The target is a bacterial PPC domain-containing protein.

Target sequence: MKSKLIQTAPGGERTFVLVFDPGDEVLAGLEAFTTGHDVSAGTFTALGALSSVRFGFFDLERKEYESIEVMEQVEVLSLIGNVSRKEDGAVQVHPHIVVGKRDGTALGGHFMRGYVQPTLEVTLVEDPATLRRTFRPEIGIALIDLDEE

Starting nanobody, numbered sequentially along the chain: QVQLQESGGGLVQPGSSLRLSCAASGFTFSEAEMHWVRQAPGKGPEWVSSIWGSGTYKNYATSVKGRFSISRDNPSKTLYLQMNSLRPEDSAVYYCAREDGHFSHTSVSGLDYRGQGTQVTVSS

The predicted pose of the binder on its target:
Amino acid sequence: MKSKLIQTAPGGERTFVLVFDPGDEVLAGLEAFTTGHDVSAGTFTALGALSSVRFGFFDLERKEYESIEVMEQVEVLSLIGNVSRKEDGAVQVHPHIVVGKRDGTALGGHFMRGYVQPTLEVTLVEDPATLRRTFRPEIGIALIDLDEE
Amino acid sequence: QVQLQESGGGLVQPGSSLRLSCAASGFTFSEAEMHWVRQAPGKGPEWVSSIWGSGTYKNYATSVKGRFSISRDNPSKTLYLQMNSLRPEDSAVYYCAREDGHFSHTSVSGLDYRGQGTQVTVSS
């Protein structure tokens, strides 16, 4: 994976472009980048292609993800998400994906894993304020908490 | 209630093989991405390998690639790690773990549950 800082706003918020290489794992790369550059709040969008992808649907009654695995070449029609901090201060990358198969079928959900082939092009923009996530036991996942500072 | 129980560890010589097992219950095993994590004395946890719910996609840490093989048997709810060509640096307590949808390779965060582990000791 390669990256470039392409803009710094007057308030200090950075904009990066990330270009993933064949075989790179998307979530691992985003987490390594955001941690290594101390990105505590931001948004990102991406386009590209994957050789395989796993995504899920969160079942509210079971408090578990139902997983979907696609073991074929796909187009990344949409990969979007945000960067926030967990309660322990660690960075959390939260992506959702839509992919297109060879026949034009589109499917997607909560992004979990994906391997790049031949490229993924990400634009990441820092937010001017920190975002926090707080675990909600009644739901079984961490949600953005606008009341925390 | 999620339960994970590791077995199959032991004391072996360098170049030996071991097969670890993990018995799972309390969740839909066939839909879960499963992992092996190891921890040596005085060190943080190290991710070793993962396998998708169907068993069709497998991944390995660079340090074990080509020597270790992950597998699963969904009917019996059992995860395996075949460890070949063992080295002293493979000595650790090995844990199986369930992924929660937010797993991070760099911090091993997002792994919901771990069993008690099984000790692997490789000594010359």
């Amino acid at each position: 994976m390669k990256s470039k800082l392409i803009q710094t706003a007057p308030g200090g918020e950075r904009t990066f472009v990330l270009v993933f290489d064949p075989g790179d794992e998307v979530l691992a790369g985003l987490e390594a980048f955001t941690t290594g550059h101390d990105v505590s709040a931001g948004t990102f969008t991406a386009l590209g292609a994957l050789s395989s992808v796993r995504f899920g649907f969160f079942d509210l009654e079971r408090k578990e993800y139902e997983s979907i695995e696609v073991m074929e070449q796909v187009e990344v029609l949409s990969l979007i998400g945000n960067v926030s901090r967990k309660e322990d201060g660690a960075v959390q990358v939260h992506p959702h994906i839509v992919v297109g198969k060879r026949d034009g079928t589109a499917l997607g959900g909560h992004f979990m894993r994906g391997y790049v082939q031949p490229t993924l092009e990400v634009t990441l923009v820092e937010d001017p304020a920190t975002l926090r996530r707080t675990f909600r036991p009644e739901i079984g996942i961490a949600l953005i908490d606008l009341d925390e500072e | 209630q999620v339960q994970l129980q590791e077995s199959g560890g032991g004391l072996v010589q360098p170049g030996s093989s071991l097969r670890l097992s993990c018995a799972a219950s309390g969740f839909t095993f066939s839909e879960a991405e499963m992992h092996w994590v190891r921890q040596a004395p005085g060190k943080g946890p190290e991710w070793v390998s993962s396998i998708w719910g169907s068993g069709t996609y497998k991944n390995y840490a660079t340090s074990v690639k080509g020597r270790f093989s992950i597998s699963r048997d969904n009917p019996s709810k059992t995860l395996y790690l075949q460890m070949n060509s063992l080295r002293p640096e493979d000595s650790a307590v090995y844990y199986c773990a369930r992924e929660d949808g937010h797993f991070s390779h760099t911090s091993v965060s997002g792994l919901d549950y771990r069993g008690q582990g099984t000790q692997v000791t490789v000594s010359s």

All structures and binding outcomes here are computational predictions, and none has been measured.

## Variant 1: T28A

In the binder's CDR1, T28 forms a hydrogen bond with target R62. What happens when T28A removes its hydroxyl?

Result: Predicted binding is about the same, so the starting design remains the reference. A28 has no lasting contact, while binder E31 gains a backbone hydrogen bond with target S67, which may offset the loss.

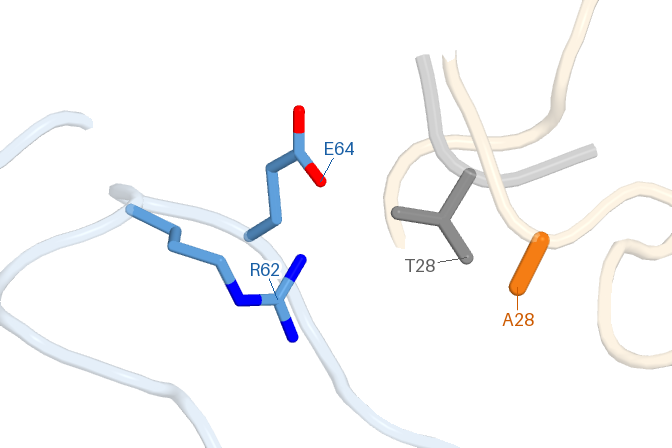
T28A near target R62 and E64, with the old side chain gray, the new one orange and target residues blue. Throughout, dashed lines are the polar contacts of just the one model drawn; the text goes by what most predictions agree on, which may be fewer bonds.

## Variant 2: W52F

W52 in the binder's CDR2 rests against target S52, V53, R54, E69, M71 and R113. How does the smaller aromatic ring of W52F compare?

Result: The calculation disfavors it, and W52 stays. The variant cannot be placed reliably on the target. Phenylalanine probably covers too little of the broad patch that tryptophan spans.

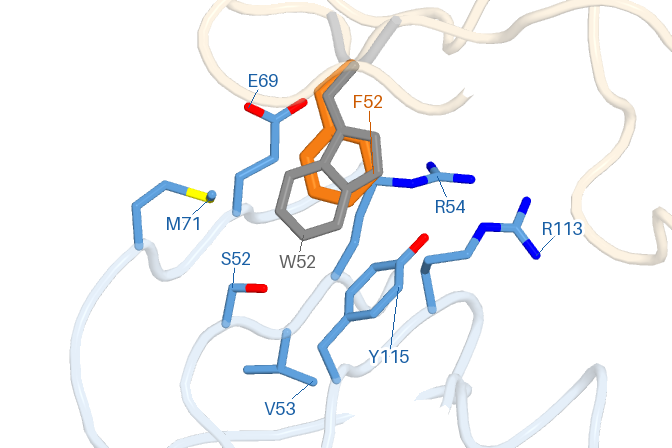
W52F among target S52, V53, R54, E69, M71, R113 and Y115.

## Variant 3: G53P

Binder G53, also in CDR2, makes a backbone hydrogen bond to target E69. What follows when G53P trades flexibility for a rigid ring?

Result: The variant is predicted to bind more tightly and becomes the reference. P53 gives up that bond but nestles against target R54 and S67, and binder E31 bonds to the S67 backbone. Binder N59, H102 and F103 lose contacts with target Y115, Q92 and R113, respectively. The new packing and a stiffer loop plausibly outweigh those losses.

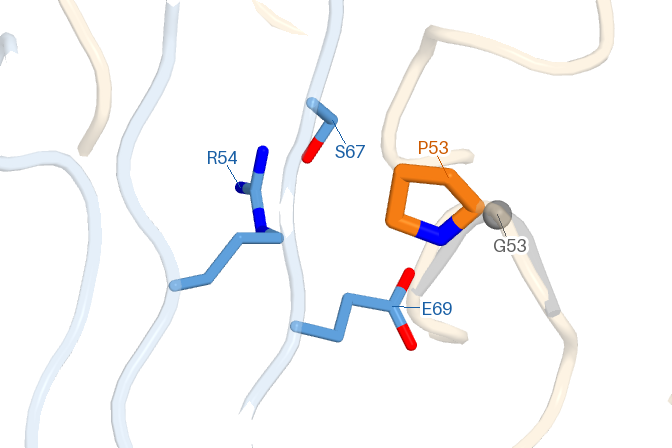
G53P beside target R54, S67 and E69.

## Variant 4: P53N

Binder P53 now lies against target R54 and S67. How does a polar amide fare there in P53N?

Result: It is computed to be strongly unfavorable, so proline is kept. No dependable binding arrangement emerges. Asparagine may be hard to accommodate here, and it lacks proline's backbone restraint.

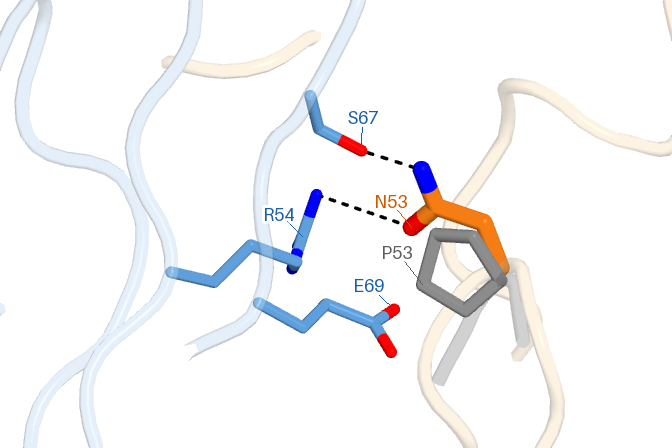
P53N with target R54, S67 and E69.

## Variant 5: E33Y

E33 in the binder's CDR1 touches target R54 and forms salt bridges with both R54 and R113. Aromatic rings can also pair with arginine, so what does E33Y do?

Result: The variant is predicted to bind far more weakly, and E33 is retained. Although the new contacts are uncertain, the likely cost is the loss of a negative charge facing these positive side chains.

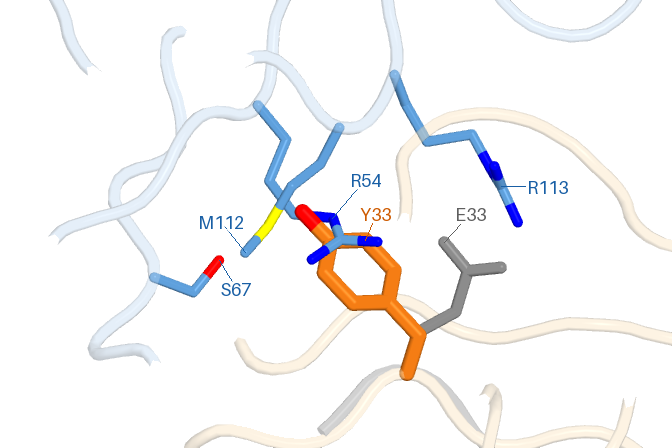
E33Y overlaid on the reference pose, with target R54, S67, M112 and R113.

## Variant 6: G101D

In the reference, G101 of the binder's CDR3 only grazes target Y65. Does adding a carboxylate through G101D matter?

Result: The calculation is essentially indifferent, and the reference stands. D101 finds no stable partner. Binder F103 gains packing with target H94 and H110, while binder T28 loses a backbone hydrogen bond with target E64, changes that may cancel.

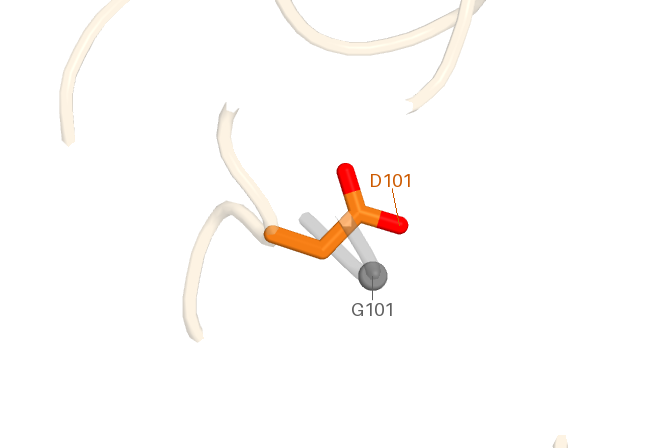
G101D, with no target residue near enough to be drawn.

## Variant 7: S54G

S54 in the binder's CDR2 hydrogen-bonds to target E69 through both backbone and side chain. What is the effect of removing that side chain with S54G?

Result: The substitution is heavily disfavored by the calculation and is dropped. The modelled complex is too uncertain to show contacts. Glycine cannot offer the carboxylate a hydroxyl and may also loosen the loop.

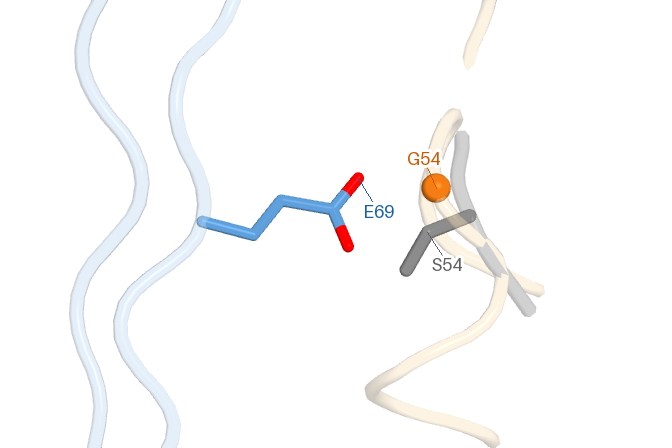
S54G next to target E69.

## Variant 8: H105Y

H105 in the binder's CDR3 has a backbone hydrogen bond with target R113. How does the larger ring of H105Y perform?

Result: Computed binding hardly moves, and H105 remains. Y105 leans against target L27 and R113, apparently an even exchange of a hydrogen bond for packing.

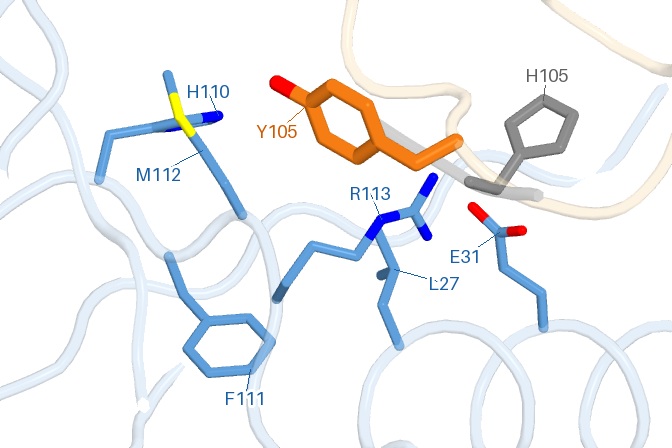
H105Y amid target L27, E31, H110, F111, M112 and R113.

## Variant 9: S104M

Binder S104, in CDR3, brushes target L27, E31, M112 and R113. What comes of the longer, nonpolar side chain in S104M?

Result: It is neither favored nor disfavored by the calculation, and serine stays. M104 reaches target H110, but that contact seems to add little overall.

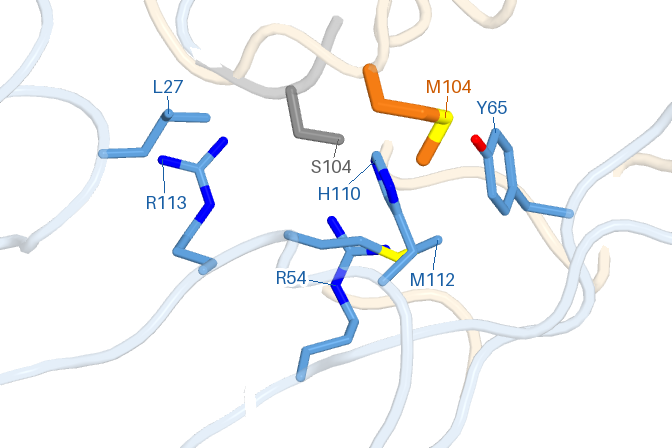
S104M with target L27, R54, Y65, H110, M112 and R113.

## Variant 10: P53V

The ring of binder P53 contacts target R54 and S67. Valine is also small and nonpolar, so how does P53V compare?

Result: Much weaker binding is predicted, and P53 is kept. The variant has no well-defined placement. Since glycine is tolerated better than valine or asparagine, this position probably depends more on loop shape and fit than on hydrophobicity.

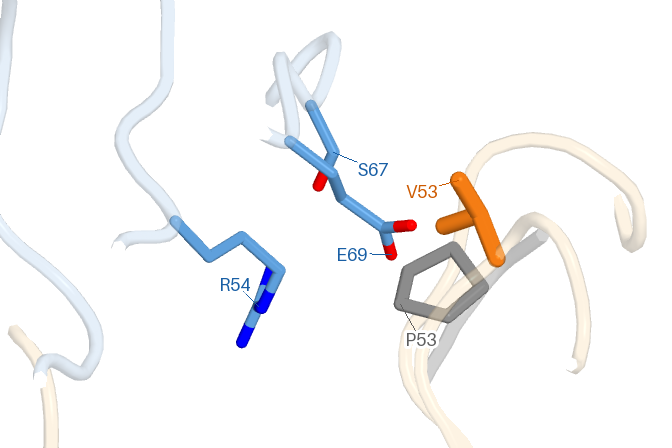
P53V beside target R54, S67 and E69.

## Variant 11: T106Y

T106 in the binder's CDR3 makes only glancing contact with target R113. What does an aromatic side chain do here in T106Y?

Result: The substitution is computed to be roughly neutral and is not adopted. Y106 lies along target R113 and hydrogen-bonds to target Y115. These added contacts do not explain the flat outcome.

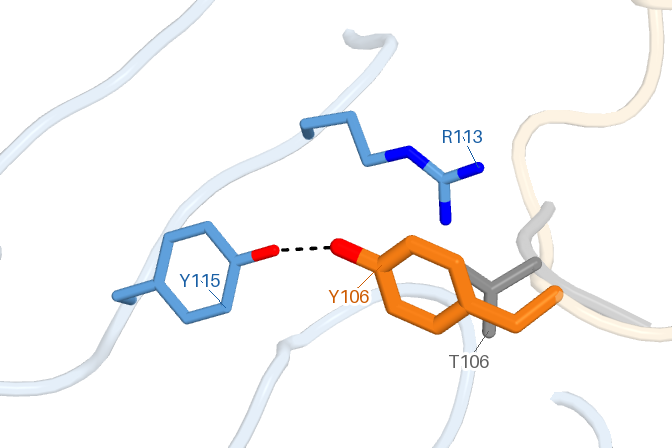
T106Y near target R113 and Y115.

## Variant 12: T106S

Binder T106 still sits just within reach of target R113. What if T106S trims its methyl group?

Result: Predicted binding is little changed, and the reference holds. S106 skims target A28 and R113, and binder H105 gains a hydrogen bond to target E31. With serine, threonine and tyrosine faring alike, the position appears permissive.

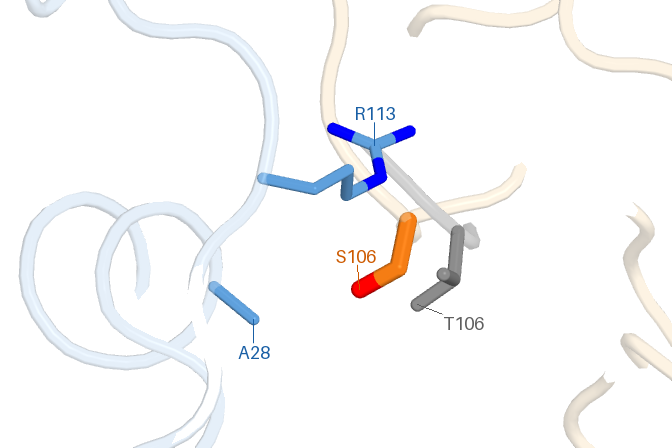
T106S near target A28 and R113.

## Variant 13: A32Y

A32 in the binder's CDR1 has no consistent contact with the target. How does the much bulkier side chain of A32Y fare?

Result: The calculation favors it, and the new reference carries A32Y alongside G53P. Y32 both rests against target E64 and hydrogen-bonds to it. Tyrosine likely spans a gap that alanine cannot, bringing a donor to the carboxylate.

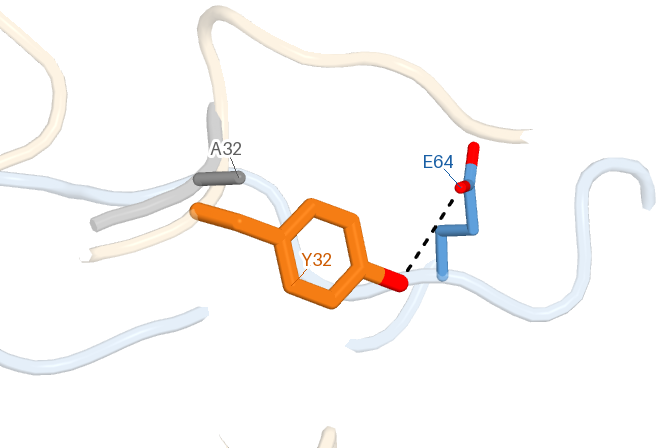
A32Y beside target E64.

## Variant 14: D100W

D100 in the binder's CDR3 lightly contacts target K86. What happens when D100W replaces the small acid with a large ring system?

Result: The variant is predicted to bind more weakly, so D100 stays. W100 presses against target K86 and Q92, and binder H102 gains packing with target H110 and M112. The contacts alone do not account for the decline, though losing a negative charge near lysine may contribute.

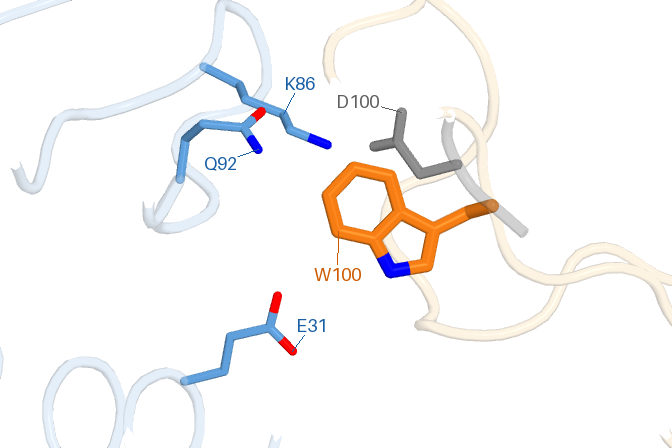
D100W with target E31, K86 and Q92.

## Variant 15: W52K

In the reference, binder W52 covers target S52, V53, R54, E69, M71, R113 and Y115. How does this mixed surface receive the flexible, positive side chain of W52K?

Result: The substitution is computed to be highly unfavorable, and tryptophan is retained. No trustworthy pose is obtained. Like phenylalanine, lysine lacks tryptophan's breadth, and repulsion from the target's arginines may add to the cost.

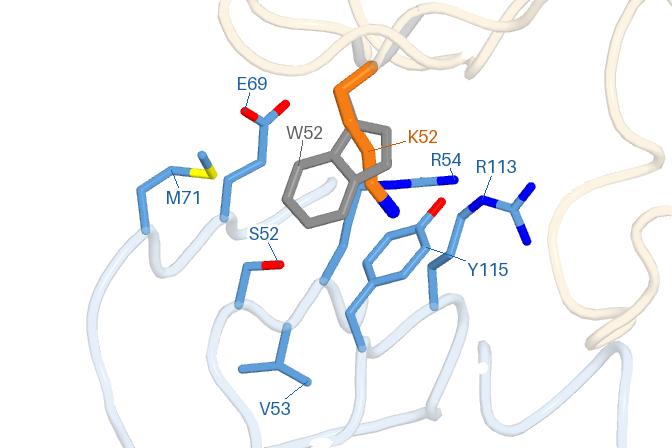
W52K overlaid on the reference pose, with target S52, V53, R54, E69, M71, R113 and Y115.

## Variant 16: G101P

Binder G101 now sits at the fringe of target Y65 and M112. What does constraining CDR3 with G101P do?

Result: Far tighter binding is predicted, and G101P joins the reference. P101 fits against target Y65 and M112 and makes a backbone hydrogen bond with target H110, while binder H102 gains a hydrogen bond to Y65. Unlike glycine or aspartate, proline offers a nonpolar ring, which probably suits these neighbors while steadying the loop.

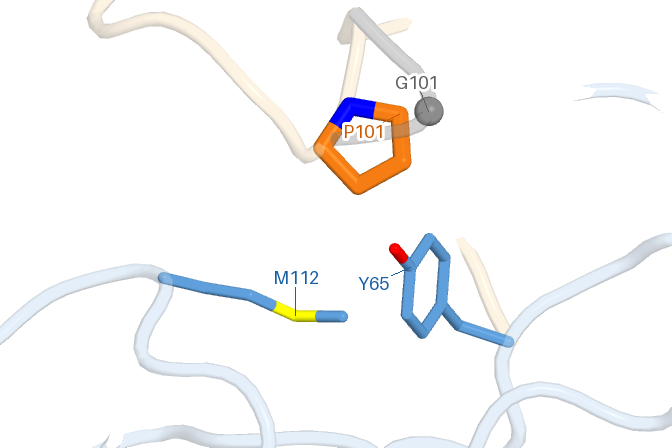
G101P beside target Y65 and M112.

## Variant 17: S109T

S109 in the binder's CDR3 has faint contact with target K86, D88 and A90. Does the extra methyl group of S109T make a difference?

Result: The calculation shows no clear preference, and serine remains. T109 only brushes target D88, suggesting a peripheral position.

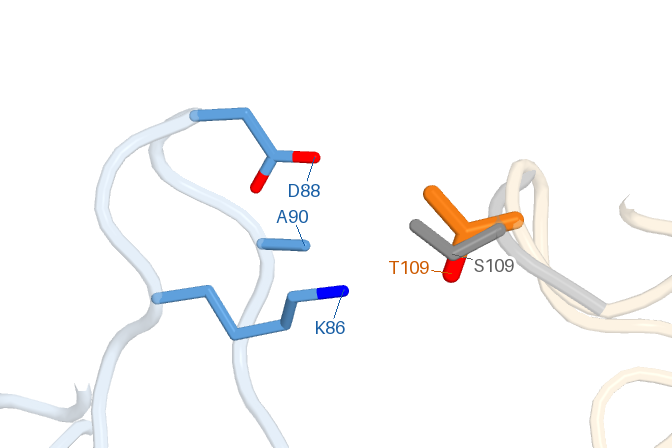
S109T near target K86, D88 and A90.

## What the target wants

The best design in the series combines A32Y, G53P and G101P, and is predicted to bind far more tightly than the starting nanobody.

Its sequence: QVQLQESGGGLVQPGSSLRLSCAASGFTFSEYEMHWVRQAPGKGPEWVSSIWPSGTYKNYATSVKGRFSISRDNPSKTLYLQMNSLRPEDSAVYYCAREDPHFSHTSVSGLDYRGQGTQVTVSS

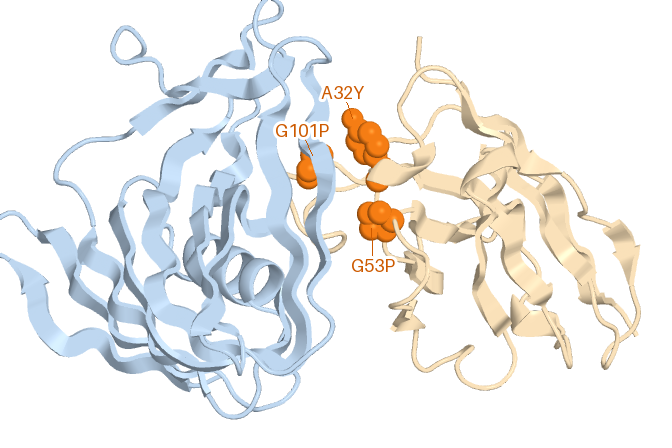
The final complex, with the target pale blue, the binder pale orange and side chains that differ from the start as orange spheres.

In the binder's CDR2, the predictions favor a broad tryptophan at 52, covering the target strands around R54 and R113, followed by proline at 53 and a serine hydroxyl at 54 for target E69. In the confidently modelled final complex, binder T56 also bonds to E69, and binder Y57 lies against target M71 and Y115, though neither position is varied here.

In CDR1, they favor tyrosine at 32 to reach target E64, and an acid at 33 to pair with target R54 and R113, which binder E99 also engages. In CDR3, they favor proline at 101 against target Y65 and M112.

The calculations argue against shrinking binder W52 or making it positive, putting asparagine or valine at 53, stripping the side chain from 54, or replacing the acids at 33 and 100 with large aromatics. The substitutions tried at binder 28, 104, 105, 106 and 109 make little predicted difference, even when they add contacts. Overall, the predictions favor matched charges, well-placed hydrogen bond donors and rigid loop residues that also fit snugly against the target.